Substitutions in a minibinder against a Streptomyces HNH nuclease domain-containing protein

The binder covered a surface with two parts: a helical face bearing tyrosine, leucine and asparagine side chains, and a neighbouring loop of arginine, proline and histidines. The target was an HNH nuclease domain-containing protein from Streptomyces, and the binder was 94 residues long. All structures and binding outcomes were computed, not measured.

Target: MARKVKELEGDQCQICGTALRYLNRPYSEAAHIRGLGRPHHGPDELQNLLCLCANCHVLFDGLEIYVAPDGLVRGTRGSREPRPLRRDPRHPMDEAHLGYHRNLCNLNARKPAAD

Starting binder: SDSVTVSLYDEDDNFLAKVTLSLESASSGGGFVDVSVDAGDDFPVMAILAESDDEATLAIILFDDGVEYSAELSAEELEALREEGEFDAYLAEQ

A model of the two together, with the target as the first chain:
């Protein structure tokens, strides 16, 4: 599944649009929206994957950015300029997984940040 | 009423929170359950009822100082919670 999502999205980051190159070839990372392991039990399927650059992957997994129900990418703790999620029409995505990840972002943001 | 209670502890046996859940609202479709936390609004938790054809599990997730903690009740433990109305769960750092 990881190869498929990167191929579908052409190794272009779905959040920032960056097309990285590494070792003379395109580089991207497959990010799971709902984590695979306990306690999240996300499925290993295209509907649960994003194609991201390394920076956005870290932020997404760190619950700093999320995909809103209107399809805009927003920052969890502060203002970010909303940006449409980039998405190839052939990339199936399940809104339940995006909602799951967004709920984790909201849960984490309800506490004061560590100093 | 159909409310059940889960008392949450860390692995050092320190009490963290008491969570009241309404499992009736989620049992038909799976996913999130309604949660009320006795520790007030400053200790939010998320509860997830994962149902399959033959069994269900319950996960409780919270964040403390940016660190994720969770407990997962097995199908047997969830059944005990349903029957007795209460359960003690031990959170593990993720």
């Amino acid at each position: 599944m990881a190869r498929k999502v990167k191929e579908l999205e052409g190794d272009q980051c779905q959040i920032c649009g960056t097309a990285l190159r590494y070792l003379n070839r395109p580089y991207s990372e497959a990010a799971h929206i709902r984590g695979l392991g306990r306690p999240h039990h996300g499925p290993d399927e295209l509907q649960n994957l994003l194609c991201l650059c390394a920076n956005c992957h870290v932020l997404f997994d760190g619950l700093e950015i999320y995909v809103a129900p209107d399809g805009l990418v927003r920052g969890t703790r502060g203002s970010r300029e909303p940006r449409p999620l980039r998405r190839d029409p052939r990339h199936p995505m399940d809104e339940a997984h995006l909602g799951y990840h967004r709920n984790l972002c909201n849960l984490n943001a309800r506490k004061p940040a560590a100093d | 009423s159909d409310s059940v209670t889960v008392s949450l502890y860390d692995e050092d046996d320190n009490f963290l929170a008491k969570v009241t859940l309404s499992l009736e609202s989620a049992s038909s479709g799976g996913g999130f359950v309604d949660v009320s936390v006795d520790a007030g609004d400053d200790f939010p938790v998320m509860a997830i009822l994962a149902e399959s054809d033959d069994e269900a599990t319950l996960a409780i997730i919270l964040f403390d100082d940016g660190v994720e903690y969770s407990a997962e009740l097995s199908a047997e433990e969830l059944e005990a919670l349903r029957e007795e109305g209460e359960f003690d769960a031990y959170l593990a750092e993720q």

At the start, binder strand residues M46, I48, I61 and F63 lay along the target helix from Y100 to N108, with binder P44 near its end. Binder E68, S70 and E72 met the target loop from R38 to H41. Every substitution was in the binder, and each mutant was compared with the parent sequence, the best design up to that point.

1. The V33I mutant was predicted to bind more avidly than the parent sequence. Neither valine nor the larger isoleucine made steady contact with the target from this loop position, so the contacts did not explain the gain. V33I was kept.

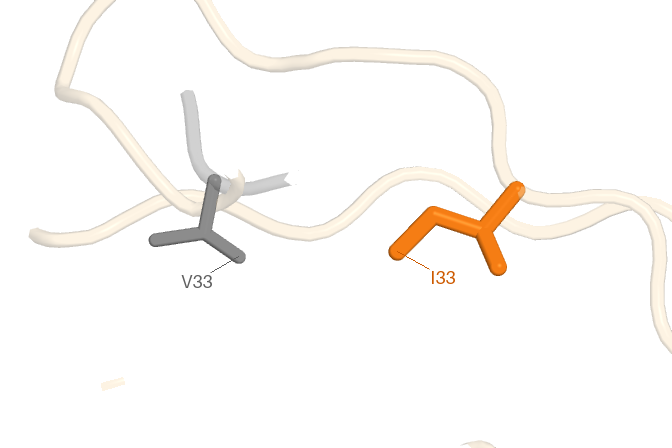
V33I, with no target residue near enough to draw; close-ups show old side chains in gray, new ones in orange and target residues in blue. Throughout, dashed lines are the polar contacts of just the one model drawn; the text counts only contacts that most of the models share.

2. Predicted affinity following D41E/F43I/T57I/F63M fell sharply, and the mutant was dropped. It could not be placed reliably on the target. Only F63 had made steady contact, against target L63, L107 and N108, so losing its ring from this largely hydrophobic patch was a plausible cause, though not an isolated one.

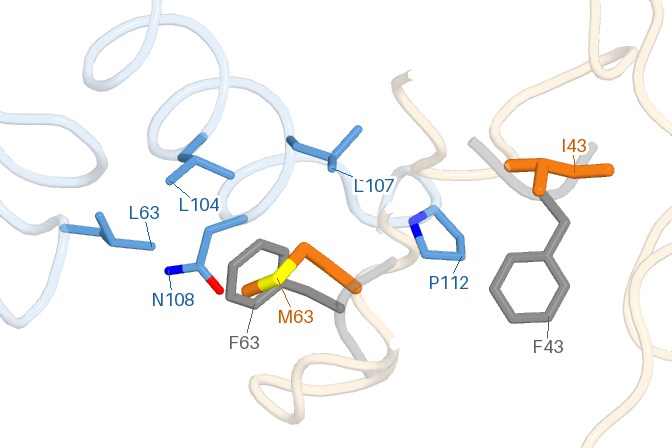
F63M and F43I, with target L63, L104, L107, N108 and P112.

3. After S28E/D34E/D42E/P44A, computed affinity was far lower and the binding geometry uncertain. In the parent's loops, D34 had formed a salt bridge with target R110, P44 had rested against that arginine, and D42 had shared a backbone hydrogen bond with target A113. Longer acids or the loss of proline's rigidity may have disturbed this arrangement. The parent stayed.

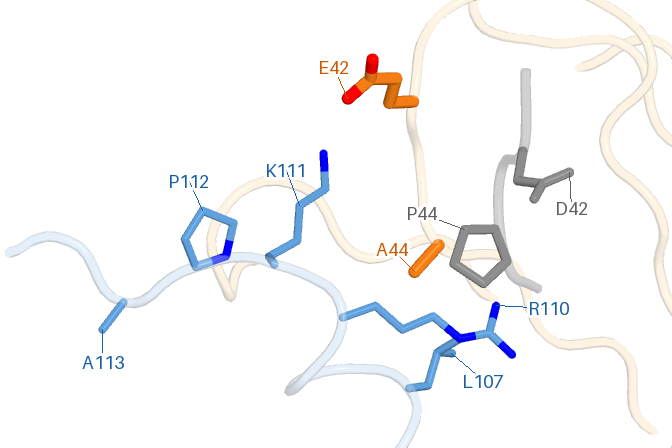
P44A and D42E, with target L107 and R110 through A113.

4. With A47F, the binder was predicted to rank far below the parent sequence, and no dependable complex emerged. A47 had no steady target contact, but it sat between M46 and I48, and a bulky ring may have distorted their strand. Alanine was retained.

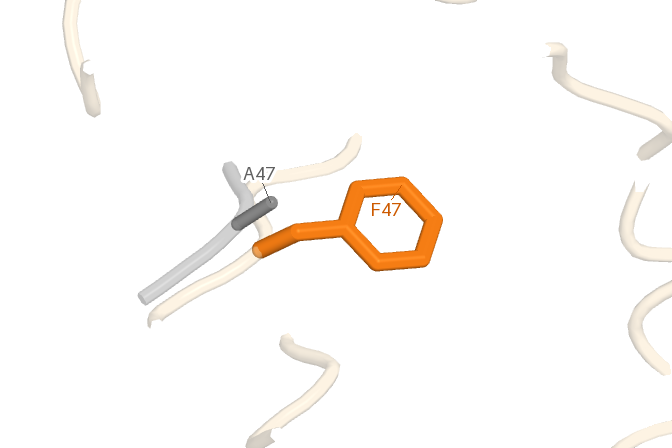
A47F, with no target residue near enough to draw.

5. The I48L/E68P mutant was expected to bind far less avidly and was discarded. Its contacts were unresolved. I48 had leaned on target Y100, and E68 had hydrogen-bonded to target H40. Proline lacks a backbone NH and may have disrupted its strand, although leucine's different branching could also have mattered.

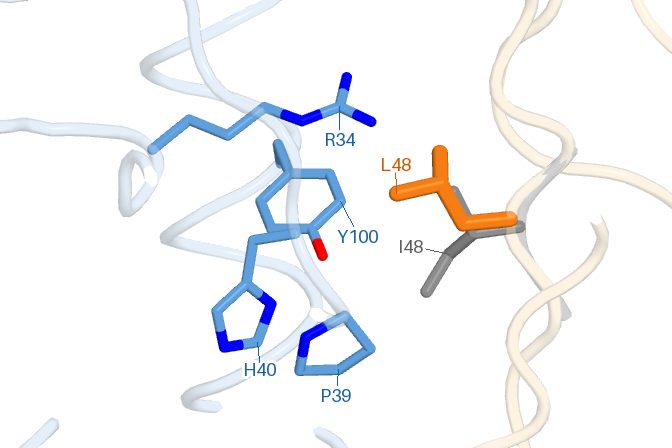
I48L, with target R34, P39, H40 and Y100.

6. Modelled affinity following S28E/G29R/F43V/L62R decreased steeply, leaving no credible placement and the parent unchanged. G29 had only grazed target R34, and L62 target L107, so lost contacts explained little. R29 may have been repelled by the target arginine, or R62 may have put charge into the binder's core.

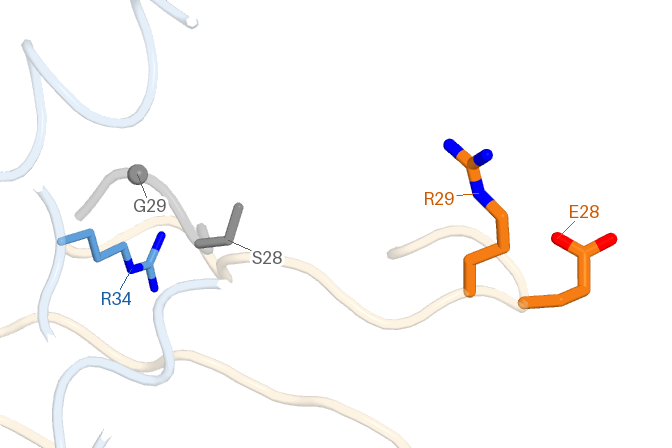
G29R and S28E, with target R34.

7. After F63D/S70A, predicted affinity was much lower, and the pair was rejected. The complex was poorly defined. Aspartate would bring a charge to the target leucines that F63 had covered, probably at a high desolvation cost. S70 had rested on target P39, and its share was not separated.

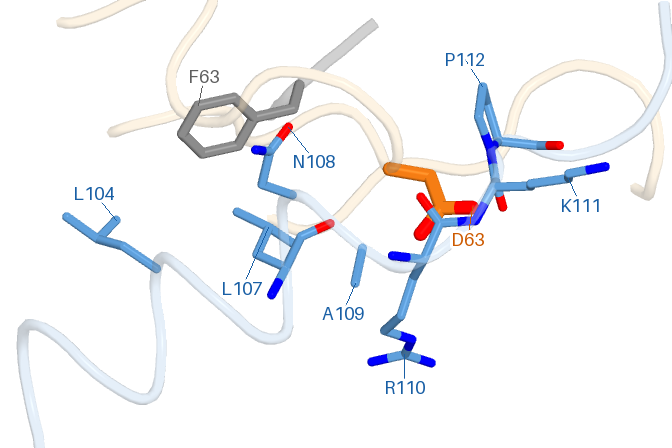
F63D, with target L104 and L107 through P112.

8. With S28E/G29E/A50S/E68M, the binder was predicted to rank above the parent sequence. M68 packed against target H40, replacing glutamate's hydrogen bond with a flexible nonpolar chain suited to lying on a ring. E29 reached target A96, S50 brushed target R34, H40 and H41, and E28 made no steady contact. Binder M46 also exchanged target Y100 for L107. All four substitutions were carried forward, with none individually credited.

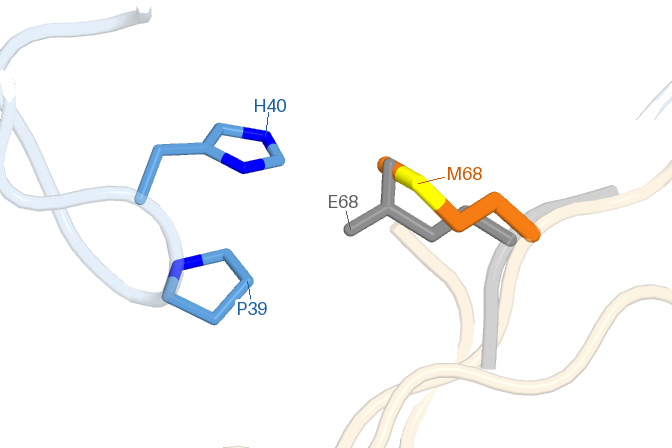
E68M, with target P39 and H40.

9. The E51T/T57R mutant was predicted to bind far less avidly and was set aside without a reliable complex. Of these strand residues, only T57 had approached the target, lightly touching its H41. The added positive charge may have suited that arginine-bearing target loop poorly, but the contacts offered little explanation.

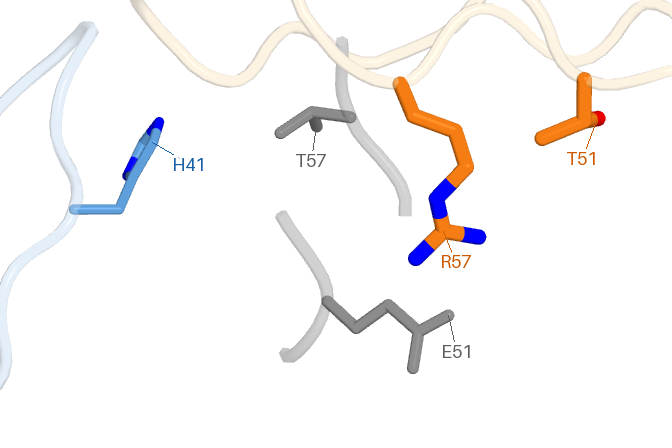
T57R and E51T, with target H41.

10. Computed affinity following M46S/A59Q/F63W/E72N dropped far below that of the parent, which was retained. No new contacts could be trusted. M46 and F63 had covered the target helix, while E72 had formed a salt bridge with target R38 and a hydrogen bond with target H41. Both halves of the interface were probably disturbed.

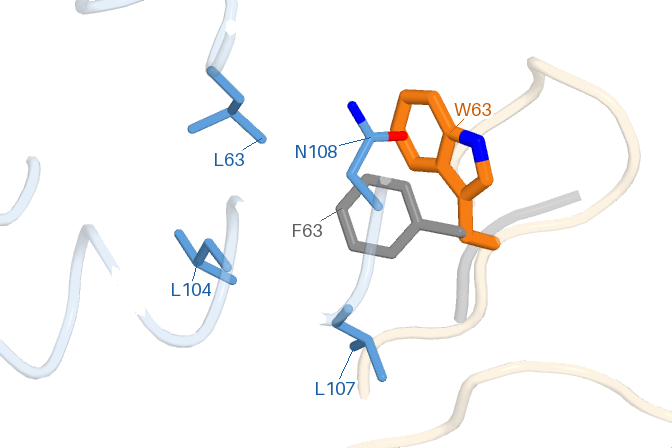
F63W, with target L63, L104, L107 and N108.

11. After P44S, predicted affinity was lower. Serine stayed against target L107 and added a hydrogen bond to its backbone, but lost proline's packing on target R110. Binder E29 also lost target A96, and binder M46 lost target N103 and L107. The new bond apparently did not repay the lost packing, and proline was kept.

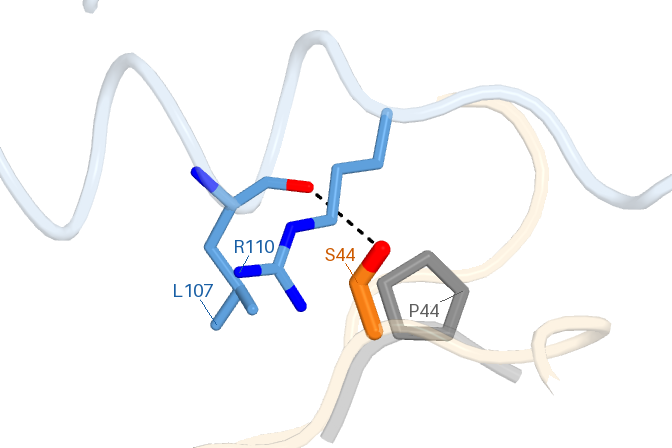
P44S, with target L107 and R110.

12. With E29K/P44R/F63Y/E72A, the binder was expected to rank far below the parent sequence, and it found no convincing position on the target. E72A removed the partner of target R38, while P44R put a positive charge where proline had met target R110. Electrostatics may have contributed, as may tyrosine's hydroxyl among the target leucines. None was adopted.

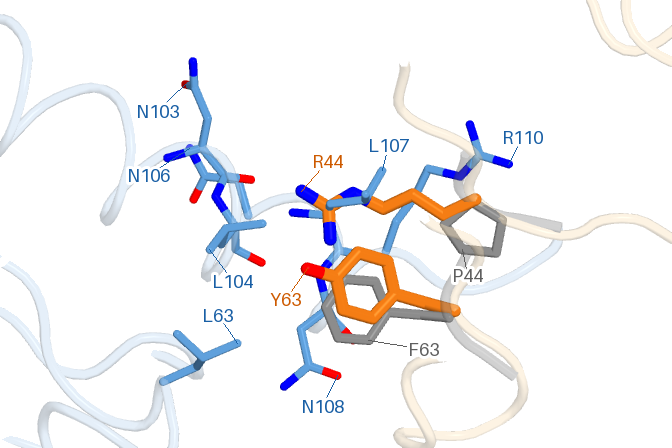
F63Y and P44R, with target L63, L104, L107, N108 and R110.

13. The F32N/G66M mutant was predicted to bind less avidly and was dropped. Loop residue F32 had packed against target Y100 and N103, whereas asparagine only skimmed N103. M66 gained contact with target R77, where glycine had just grazed target N108. The lost hydrophobic cover on Y100 was a reasonable suspect.

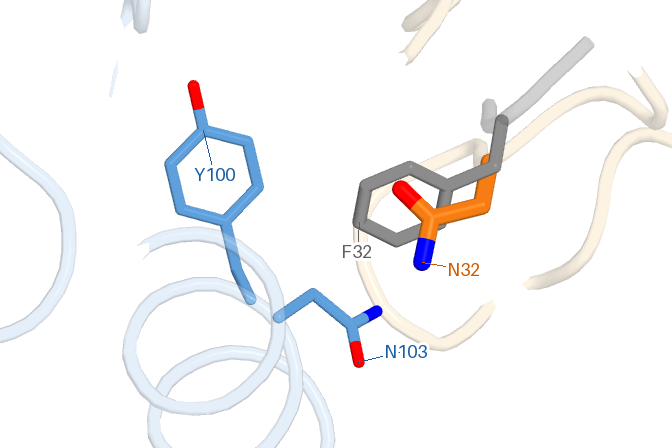
F32N, with target Y100 and N103.

14. Modelled affinity following F43Y/I61L/F63Y/G66P decreased greatly, with no trustworthy complex, so the parent stood. I61 had bridged target P39 and L104, alongside binder F63. Even conservative changes may have spoiled that fit, though replacing flexible G66 with proline could equally have strained its loop.

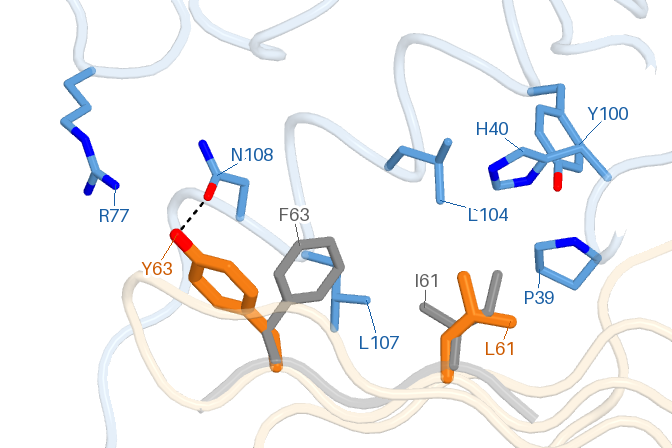
F63Y and I61L, with target P39, Y100, L104, L107 and N108.

15. After F32I/D53K, predicted affinity was higher, and both substitutions were kept. Unlike asparagine, isoleucine preserved the packing on target Y100 and N103, suggesting that position 32 needed hydrophobic bulk but no ring. Binder M46 regained target Y100, while binder E29 left target A96. Loop position 53 made no steady contact before or after, but its contribution could not be excluded.

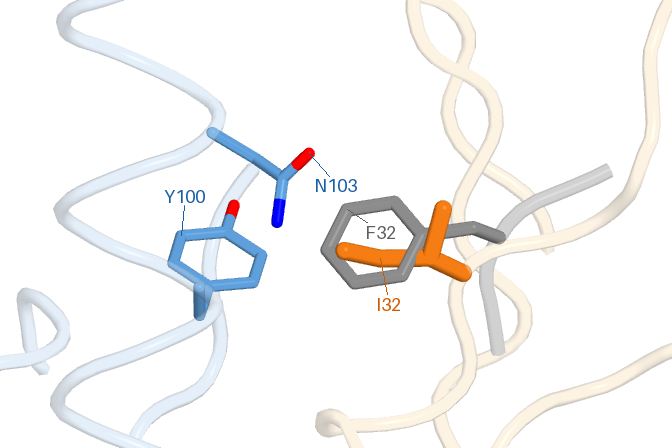
F32I, with target Y100 and N103.

16. With E28I/E29V/D42Y/I61S, the binder was predicted to rank far below the parent sequence and was rejected, its placement unclear. I61 had packed among target P39, L104 and L107, a space that small, polar serine would probably leave unfilled. Valine also could not reproduce the side-chain hydrogen bond from E29 to target N103.

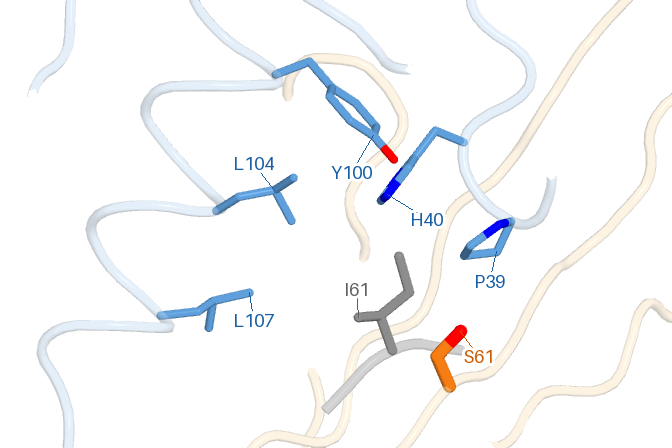
I61S, with target P39, H40, Y100, L104 and L107.

17. The E28L/F63W/M68L/E72P mutant was expected to bind far less avidly. It gave no dependable complex and was discarded. Tryptophan may have been too large for the site of F63, while P72 removed the acid paired with target R38 and could have kinked its strand. The packing of M68 on target P39 and H40 was also at stake.

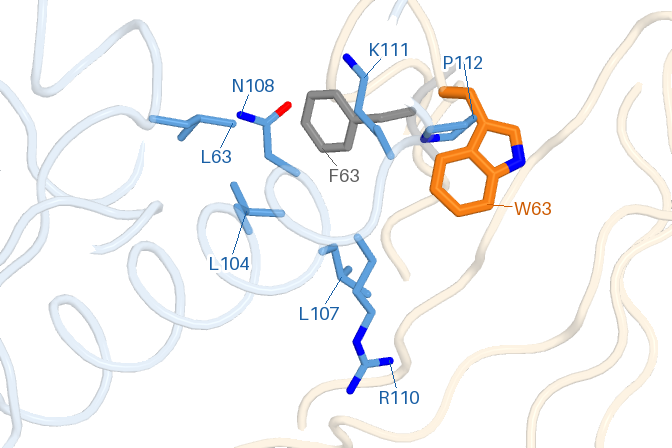
F63W, with target L63, L104, L107 and N108.

The best design was mutant 15, which carried S28E/G29E/F32I/V33I/A50S/D53K/E68M and was predicted to bind far better than the start, with a confidently modelled interface.

Final binder: SDSVTVSLYDEDDNFLAKVTLSLESASEEGGIIDVSVDAGDDFPVMAILSESKDEATLAIILFDDGVMYSAELSAEELEALREEGEFDAYLAEQ

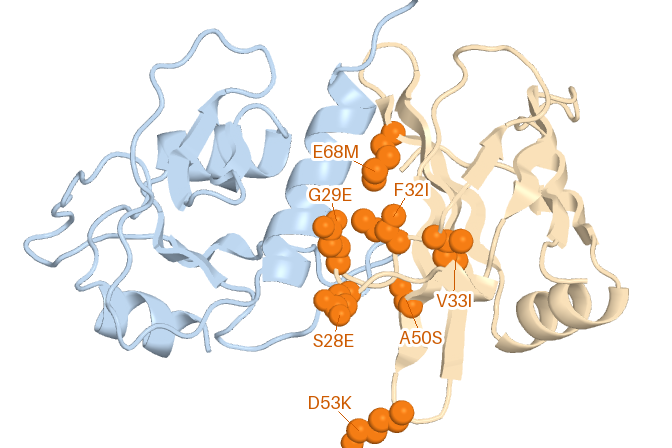
The final complex, with the target pale blue, the binder pale orange and side chains that differ from the start as orange spheres.

Against the target helix, the predictions favored hydrophobic binder side chains: I32, M46 and I48 around target Y100, and I61 and F63 over target L104 and L107. Against the target loop, they favored an acid at binder position 72 for target R38 and H41, with binder M68 and S70 on target P39. At the edges, binder P44 rested on target R110, binder E29 hydrogen-bonded to target N103, and binder S50 and the G30 backbone hydrogen-bonded to target R34.

Single substitutions favored isoleucine at binder position 33 and argued against phenylalanine at 47 and serine at 44. On the weaker evidence of combined substitutions, the predictions also disfavored replacing binder I61, F63 or E72, making position 32 polar, and putting proline or arginine into the binder's strands.